Interviewer: The target is bacterial glyceraldehyde-3-phosphate dehydrogenase: MGSCTTNCLAPIVKILQKEFGIEYGLMTTIHSFTNDQVVLDEPHKDLRRARAAAISMIPTTTGAAKAISEVIPELKGKLDGLAIRVPTPNVSLVDFVATLSTKTTKEDINKRFKEYAEGPMKGILACSEEPLVSRDFNGNSHSSIVDMDNTTVIGGNMIKVLSWYDNEWGFSNRMFDLLSFVMK

The starting design is a 67-residue minibinder: SIGGMTKEEFAEYLLDLYDYAEENGLSDEEAEKYHRDFLQVARRLLPDSDDFFSAWMYFMEFLNYYQ

In silico complex, binder last:
């Protein structure tokens, strides 16, 4: 739970930390519900999740934002988040709010995301400039797809970034890509 | 022993882990353990921080798929 969320958030956090510095950040993932029949047969470990998820919005805990400090240690204690499960299949949306150490603009932030998506994070990060909705991202293999039109900056350093991810897609090429990095 | 792996040994280890996970899935405890082992080896073998981050992203996708 929340592991695909980590993969969506991590590129965004990496770029924001590297280019601007993050003082604190909070994530909410608007997370698709689980279609898995196995979930219906399992013991009820979380009483909120046992509720009829198909008709409710359900806040739940996630370690996804904190897990990033495993690979970016300077962010330990600076990130947290939660998930809100909603009655929509497949595609989820990360809403990340942060205070940056450096003042910037929507245009500068989006420029950096685009540079990384076309360069060091090609295949992992993508950027969308079109006014799309969750269904439009079904089957997209990128771990994180920034919704550039919705990037928001207030006061130069309080920012919001939205990024889409598909919980079900993208794995088959990842092990090959991983082996390629190891064997370089 | 994971701390002394060569790149070739690490690639073989990852392929063996893939085969194990495909057959058995991964429990939450197993995924946590393999994540920590990955970080220990990958930090040493991939000193470029961008390469390390990308490899970690790909490994997390693998863990998420089988967990």
């Amino acid at each position: 739970m929340g592991s695909c969320t980590t993969n969506c958030l991590a590129p965004i956090v990496k770029i924001l930390q590297k280019e601007f510095g993050i003082e604190y950040g909070l994530m909410t993932t608007i997370h698709s519900f689980t279609n898995d029949q196995v979930v219906l047969d399992e013991p009820h470990k979380d009483l909120r999740r046992a509720r009829a998820a198909a008709i409710s919005m359900i806040p739940t805990t996630t370690g996804a934002a904190k897990a990033i400090s495993e690979v970016i240690p300077e962010l330990k204690g600076k990130l947290d988040g939660l998930a809100i499960r909603v009655p929509t299949p497949n595609v989820s949306l990360v809403d990340f709010v942060a205070t940056l150490s450096t003042k910037t603009t929507k245009e500068d932030i989006n420029k950096r995301f685009k540079e990384y998506a076309e360069g060091p994070m090609k295949g992992i990060l993508a950027c969308s400039e079109e006014p799309l909705v969750s269904r439009d991202f079904n089957g997209n293999s990128h771990s994180s797809i920034v919704d550039m039109d919705n990037t928001t900056v207030i006061g130069g350093n309080m920012i919001k970034v939205l990024s889409w991810y598909d919980n079900e897609w993208g794995f088959s090429n990842r092990m090959f890509d991983l082996l390629s990095f190891v064997m370089k | 022993s994971i701390g002394g792996m060569t790149k070739e040994e690490f690639a073989e280890y990852l392929l063996d882990l893939y085969d194990y996970a495909e057959e058995n899935g991964l429990s939450d405890e197993e995924a946590e353990k393999y994540h920590r082992d990955f970080l220990q080896v990958a930090r040493r073998l991939l000193p470029d921080s961008d390469d390390f981050f990308s490899a970690w992203m790909y490994f997390m996708e693998f863990l998420n798929y089988y967990q």

Where do they meet?

Designer: Binder helix 1 lies along the target's C-terminal helix, around Leu178 and Val182. Helix 3 runs between that region and target Ala10 and Val71, and helix 2 reaches target Glu70 and Leu178. All structures and binding effects here are computed by a model, not measured.

Interviewer: What does H35Y do, in helix 2?

Designer: It is predicted to strengthen binding. His35 only grazes target Glu70, whereas the longer tyrosine hydrogen-bonds to it and packs against target Met1, which probably helps. Salt bridges also appear from binder Arg36 to target Glu70 and binder Glu61 to target Arg174. This becomes the current lead.

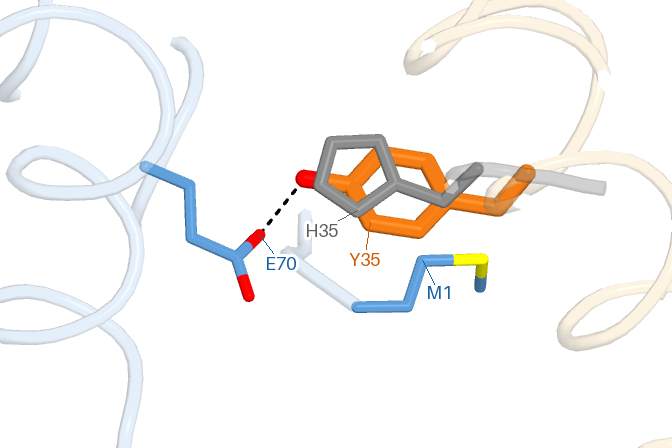
H35Y beside target Met1 and Glu70, with the old side chain gray, the new one orange and target residues blue. In every panel, a dashed line is a polar contact in that particular model; a bond that most other predictions lack is treated as absent in the text.

Interviewer: And N64Q, near the end of helix 3?

Designer: Predicted binding is about the same, so the current lead stays. Both amides rest against target Ser3. Glutamine adds hydrogen bonds to the target's Gly2 backbone and Asn7, but these may merely replace bonds to water.

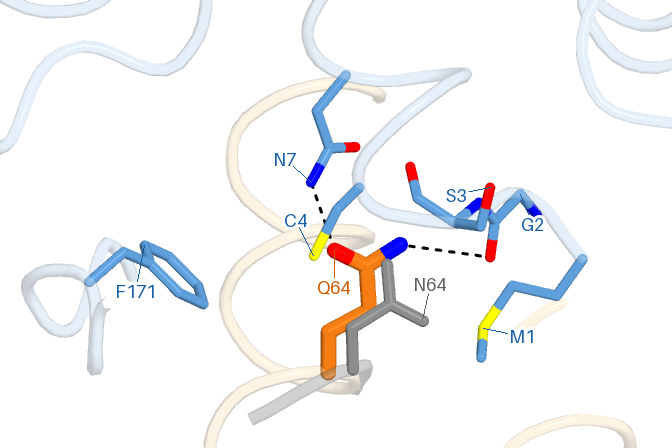
N64Q with target Gly2, Ser3 and Asn7.

Interviewer: What about E61M/N64Q, both in helix 3?

Designer: The pair is predicted to bind more tightly and becomes the current lead. Glu61 has a hydrogen bond to target Ser143 and a salt bridge to Arg174. Methionine gives these up and packs against target Ile124, Phe171 and Arg174, while Gln64 bonds to target Gly2, Ser3 and Asn7. Since N64Q alone makes little difference, E61M is the likely driver, perhaps because burying a charge here is costly.

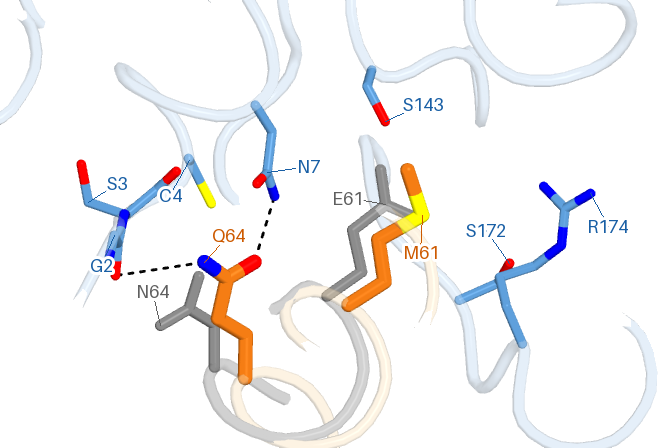
E61M/N64Q with target Gly2, Ser3, Asn7, Ser143 and Arg174.

Interviewer: How does Y65R fare, one residue along?

Designer: It is predicted to be harmless but no help, and isn't kept. Tyrosine covers target Phe171, Ser172 and Asn173, and arginine retains only Phe171. New contacts from binder Gln64 and Gln67 to the target's N-terminus may compensate.

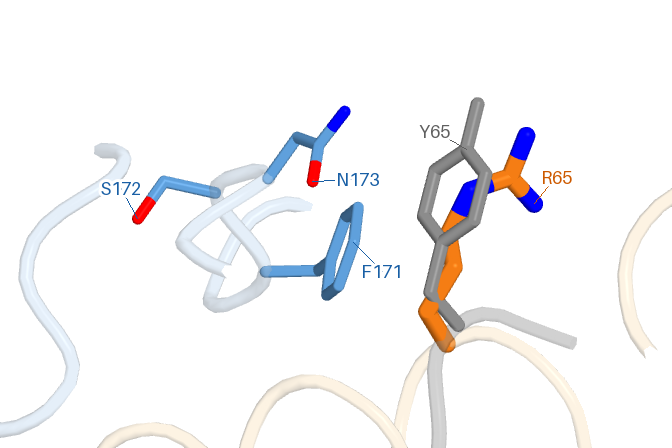
Y65R with target Phe171, Ser172 and Asn173.

Interviewer: Take F53M/M61F, also in helix 3.

Designer: Predicted binding is far weaker, and the current lead stands. There, Phe53 sits among target Ala10, Lys14, Val71, Ile72 and Met121, and Met61 against target Ile124, Phe171 and Arg174. The variant has no reliably modelled placement, so its contacts are unknown. Shape may matter beyond hydrophobicity, but neither mutation can be singled out.

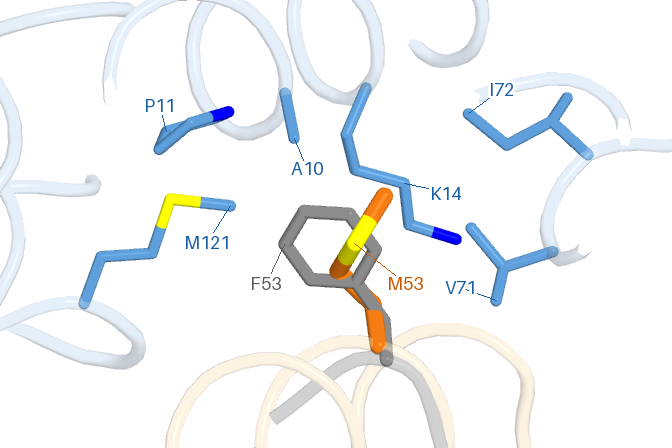
F53M with target Ala10, Lys14, Val71, Ile72 and Met121.

Interviewer: What happens with F62L, in the same helix?

Designer: It is predicted to weaken binding and is dropped. Phenylalanine packs against target Met175, while the smaller leucine meets target Phe171 instead. Binder Leu14 also loses target Met175, and binder Phe38 loses target Leu178, suggesting that the ring supports the surrounding packing.

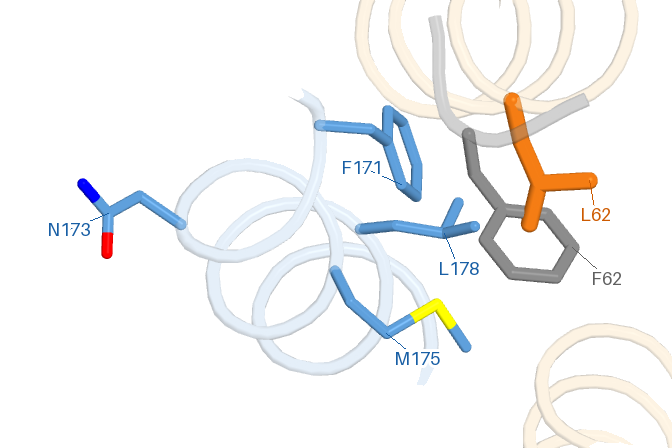
F62L with target Phe171, Met175 and Leu178.

Interviewer: And A11L/F59Q, in helices 1 and 3?

Designer: That variant is predicted to bind worse, so it is set aside. Leu11 keeps alanine's contact with target Met183 and adds Ser180. Polar Gln59, however, loses the ring's hold on target Leu178, and binder Leu14 leaves that residue too. Lost hydrophobic cover is a plausible cause, though the mutations aren't separated.

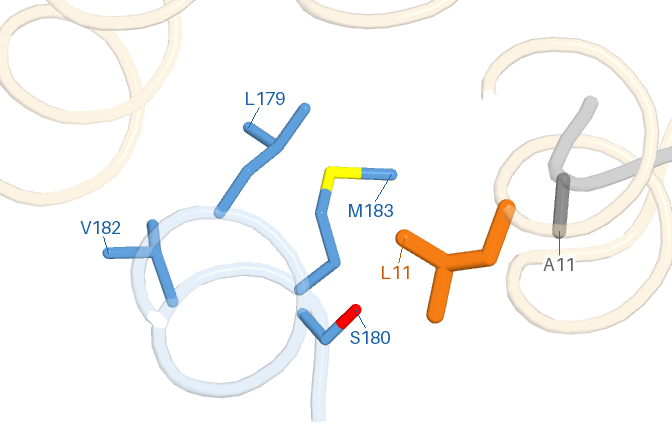
A11L with target Ser180 and Met183.

Interviewer: What about W56L, midway along helix 3?

Designer: It is predicted to bind much more weakly, and isn't kept. Tryptophan spans target Thr6, Ala10 and Val71, but leucine reaches only Val71. Binder Phe52 also loses target Val71, and binder Asp50 its salt bridge to target Lys14. Leucine seems too small for this broad patch.

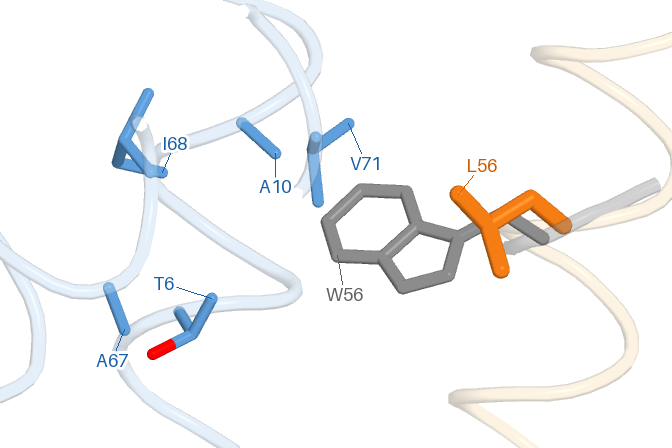
W56L with target Thr6, Ala10 and Val71.

Interviewer: How about L15G/Y35F, in helices 1 and 2?

Designer: Together they are predicted to be very harmful, leaving the current lead in place. Glycine removes the side chain touching target Leu179 and tends to destabilize helices. Phenylalanine lacks the hydroxyl that Tyr35 offers target Glu70. Either could matter, and the modelled complex is too uncertain to show new contacts.

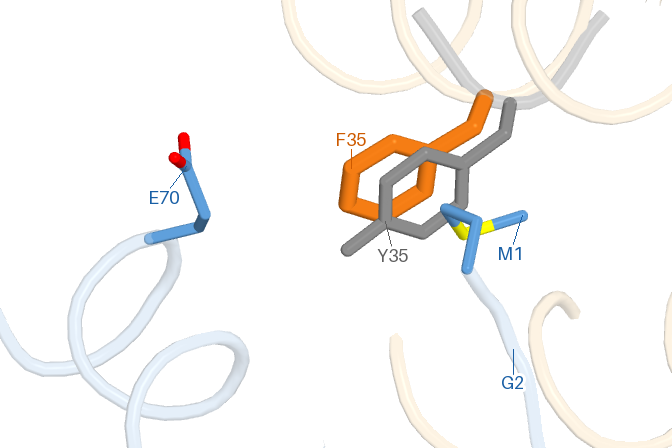
Y35F with target Met1, Gly2 and Glu70.

Interviewer: Back in helix 3, what does F59R do?

Designer: It is predicted to weaken binding sharply and is discarded. The ring packs against target Leu178, which arginine hardly reaches. A charged group is a poor partner for leucine, and this single mutation supports the idea that position 59 needs to be hydrophobic.

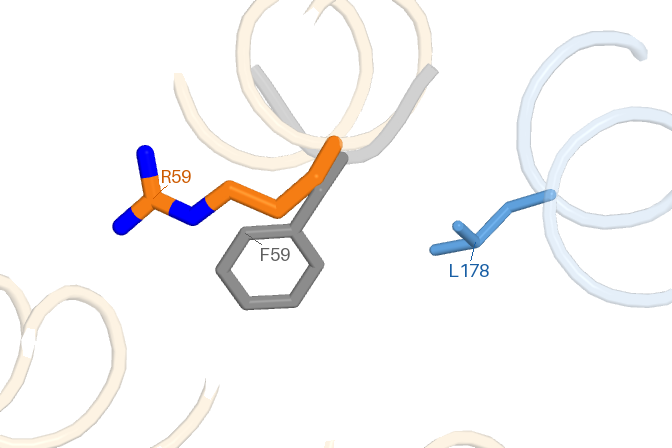
F59R with target Leu178.

Interviewer: And L15M, in helix 1?

Designer: Predicted binding is essentially unchanged, as is the current lead. Both side chains lie against target Leu179, so one medium-sized hydrophobic residue can apparently stand in for another.

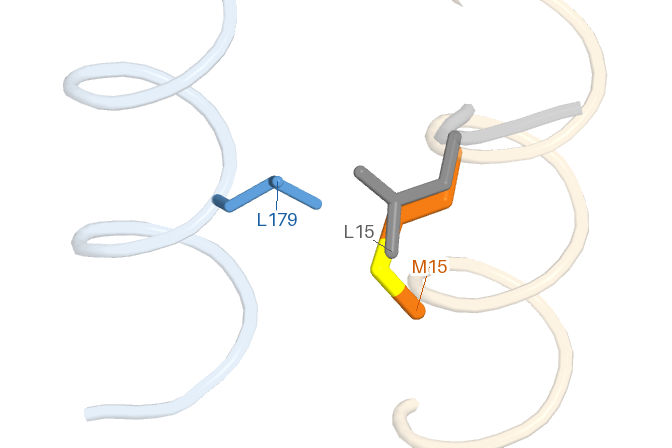
L15M with target Leu179.

Interviewer: What comes of Y35N/F59T, in helices 2 and 3?

Designer: The pair is predicted to bind far worse and isn't kept. Asn35 loses the packing on target Met1 and the hydrogen bond to Glu70, while Thr59 only brushes target Leu178. Both replacements look too short, although their shares of the loss are unknown.

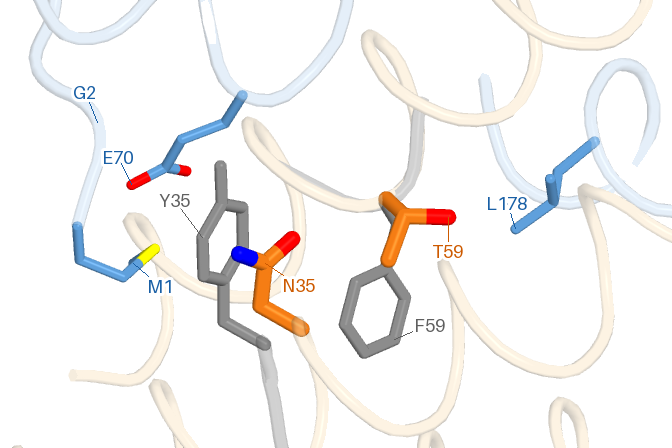
Y35N/F59T with target Met1, Glu70 and Leu178.

Interviewer: What about S54I, in helix 3?

Designer: Predicted binding is stronger, making this the current lead. Serine and isoleucine both touch target Phe181, but isoleucine offers the ring more nonpolar surface, a likely benefit. Binder Ala55 now meets that ring too. The hydrogen bond from binder Tyr35 to target Glu70 disappears, so it seems dispensable here.

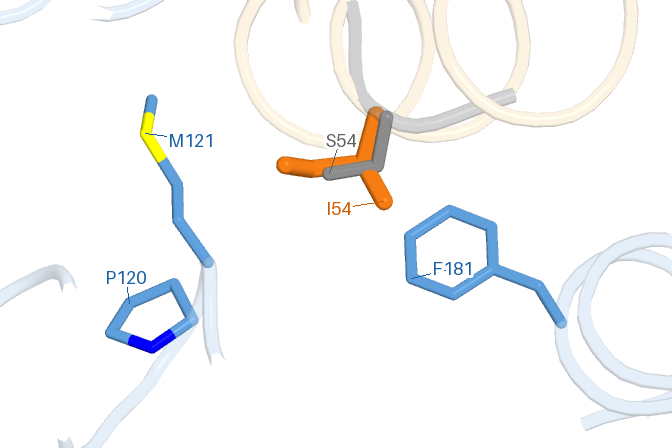
S54I with target Pro120, Met121 and Phe181.

Interviewer: And F10E/E32D, in helices 1 and 2?

Designer: They are predicted to weaken binding greatly and are dropped. Phe10 packs against target Val182, which glutamate scarcely touches. The shorter Asp32 loses Glu32's hydrogen bond to the target's Met1 backbone. Putting charge at a hydrophobic contact looks costly, but that mutation isn't isolated.

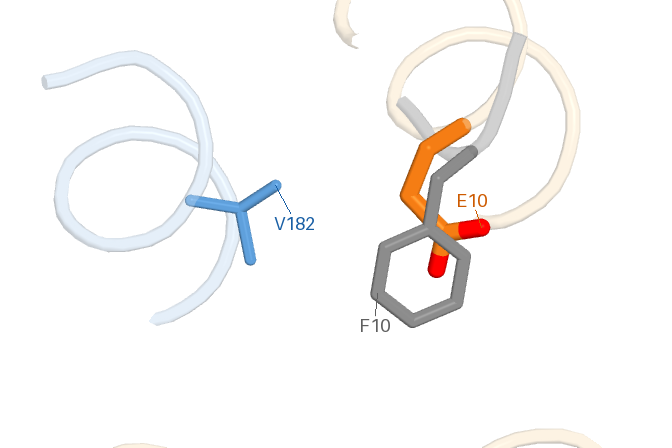
F10E with target Val182.

Interviewer: How does Q64M fare, in helix 3?

Designer: It is predicted to be neutral, so glutamine stays. Methionine trades hydrogen bonds to target Gly2, Ser3 and Asn7 for packing against Ser3, Cys4 and Phe171. As with N64Q, the contacts change without an evident preference.

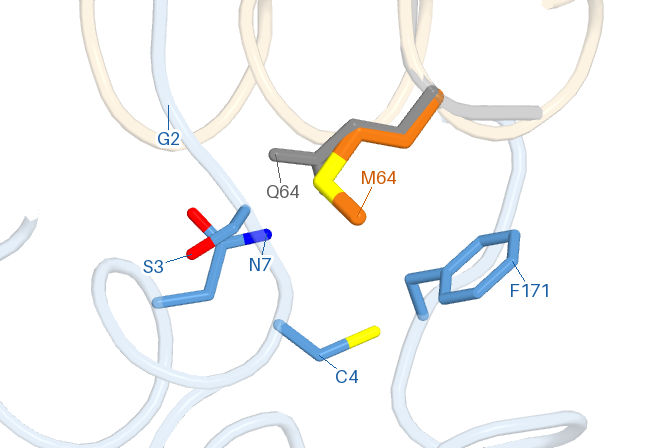
Q64M with target Gly2, Ser3, Cys4, Asn7 and Phe171.

Interviewer: What about E23K/S49P, in helix 1 and at the start of helix 3?

Designer: The pair is predicted to be helpful and becomes the current lead. Their own contacts don't explain it: position 23 has no stable target partner either way, and serine and proline both just skim target Lys14. Elsewhere, binder Ile54 gains target Met121 and binder Met61 gains target Ser143. Proline might settle the helix's first turn, but neither mutation can be credited individually.

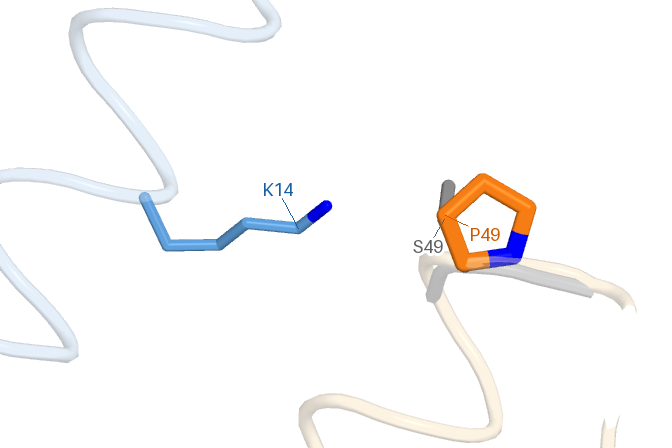
S49P with target Lys14.

Interviewer: And L63E, late in helix 3?

Designer: It is predicted to bind more weakly, so leucine stays. Leu63 packs against target Met1, whereas glutamate finds no lasting partner. Binder Ile54, Met60 and Met61 also lose contacts, suggesting that the helix sits less snugly.

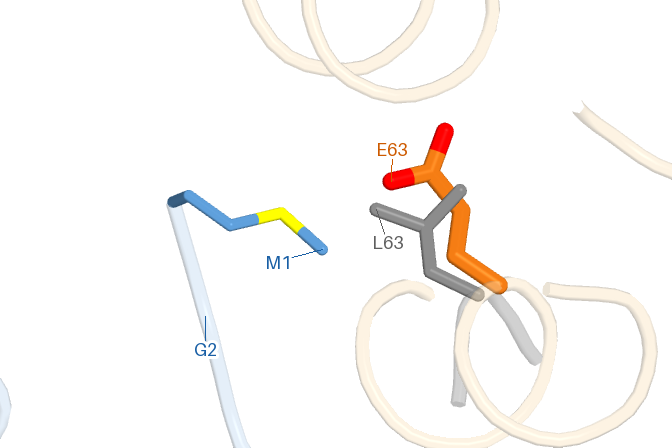
L63E with target Met1 and Gly2.

Interviewer: What does Y18F do, in helix 1?

Designer: Predicted binding is much weaker, and the mutation isn't kept. Tyrosine lies against target Met175 and Phe176, while phenylalanine shifts to Met175, Leu178 and Leu179. Binder Leu14 and Phe38 lose their respective contacts with target Met175 and Leu178. The hydroxyl may help position the ring, but it shows no hydrogen bond to the target, so the size of the loss is unexplained.

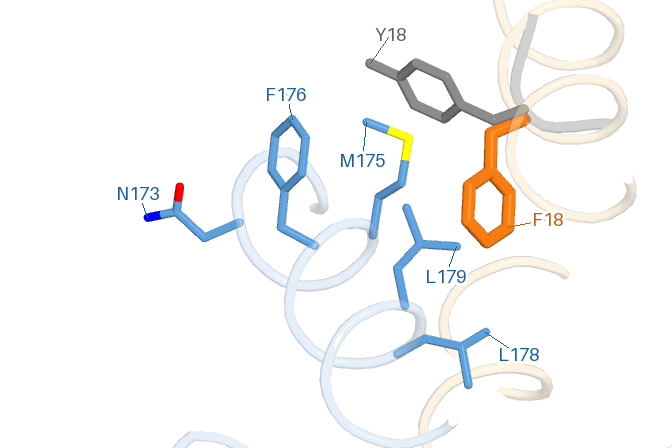
Y18F with target Met175, Phe176, Leu178 and Leu179.

Interviewer: Which design comes out best overall?

Designer: The one carrying E23K/H35Y/S49P/S54I/E61M/N64Q. It is predicted to bind far better than the start, with a confidently modelled interface. Its sequence is: SIGGMTKEEFAEYLLDLYDYAEKNGLSDEEAEKYYRDFLQVARRLLPDPDDFFIAWMYFMMFLQYYQ

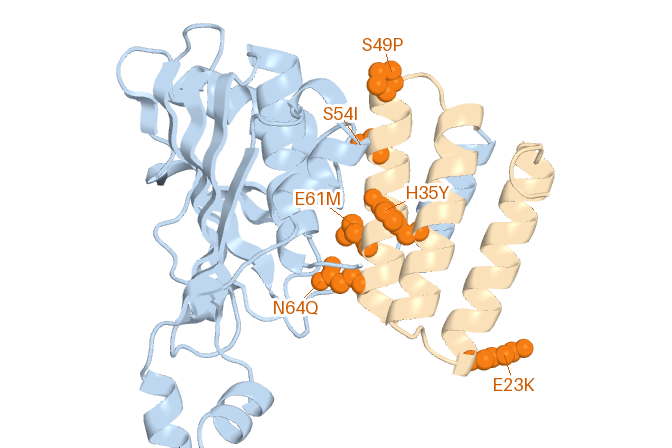
The whole final complex, with the target pale blue, the binder pale orange and side chains that differ from the start as orange spheres.

Interviewer: So what does this target want from a binder?

Designer: The predictions favor broad hydrophobic cover with well-fitted rings. That means binder Trp56 across target Thr6, Ala10 and Val71, Phe59 on target Leu178, and Tyr18 and Phe62 on target Met175. They also favor binder Tyr35 beside target Met1 and Glu70, Leu63 on target Met1, Ile54 on target Phe181, and probably Met61 near target Ile124. Binder Phe10 and Phe53 look worth keeping, and Lys23 with Pro49 worth including, though that evidence comes only from paired mutations.

Binder positions 15, 64 and 65 tolerate the single substitutions tried. The predictions argue against shrinking the rings at 56 and 62, removing Tyr18's hydroxyl, or putting charge at 59 or 63. On this surface, they tend to reward close nonpolar packing more than extra hydrogen bonds.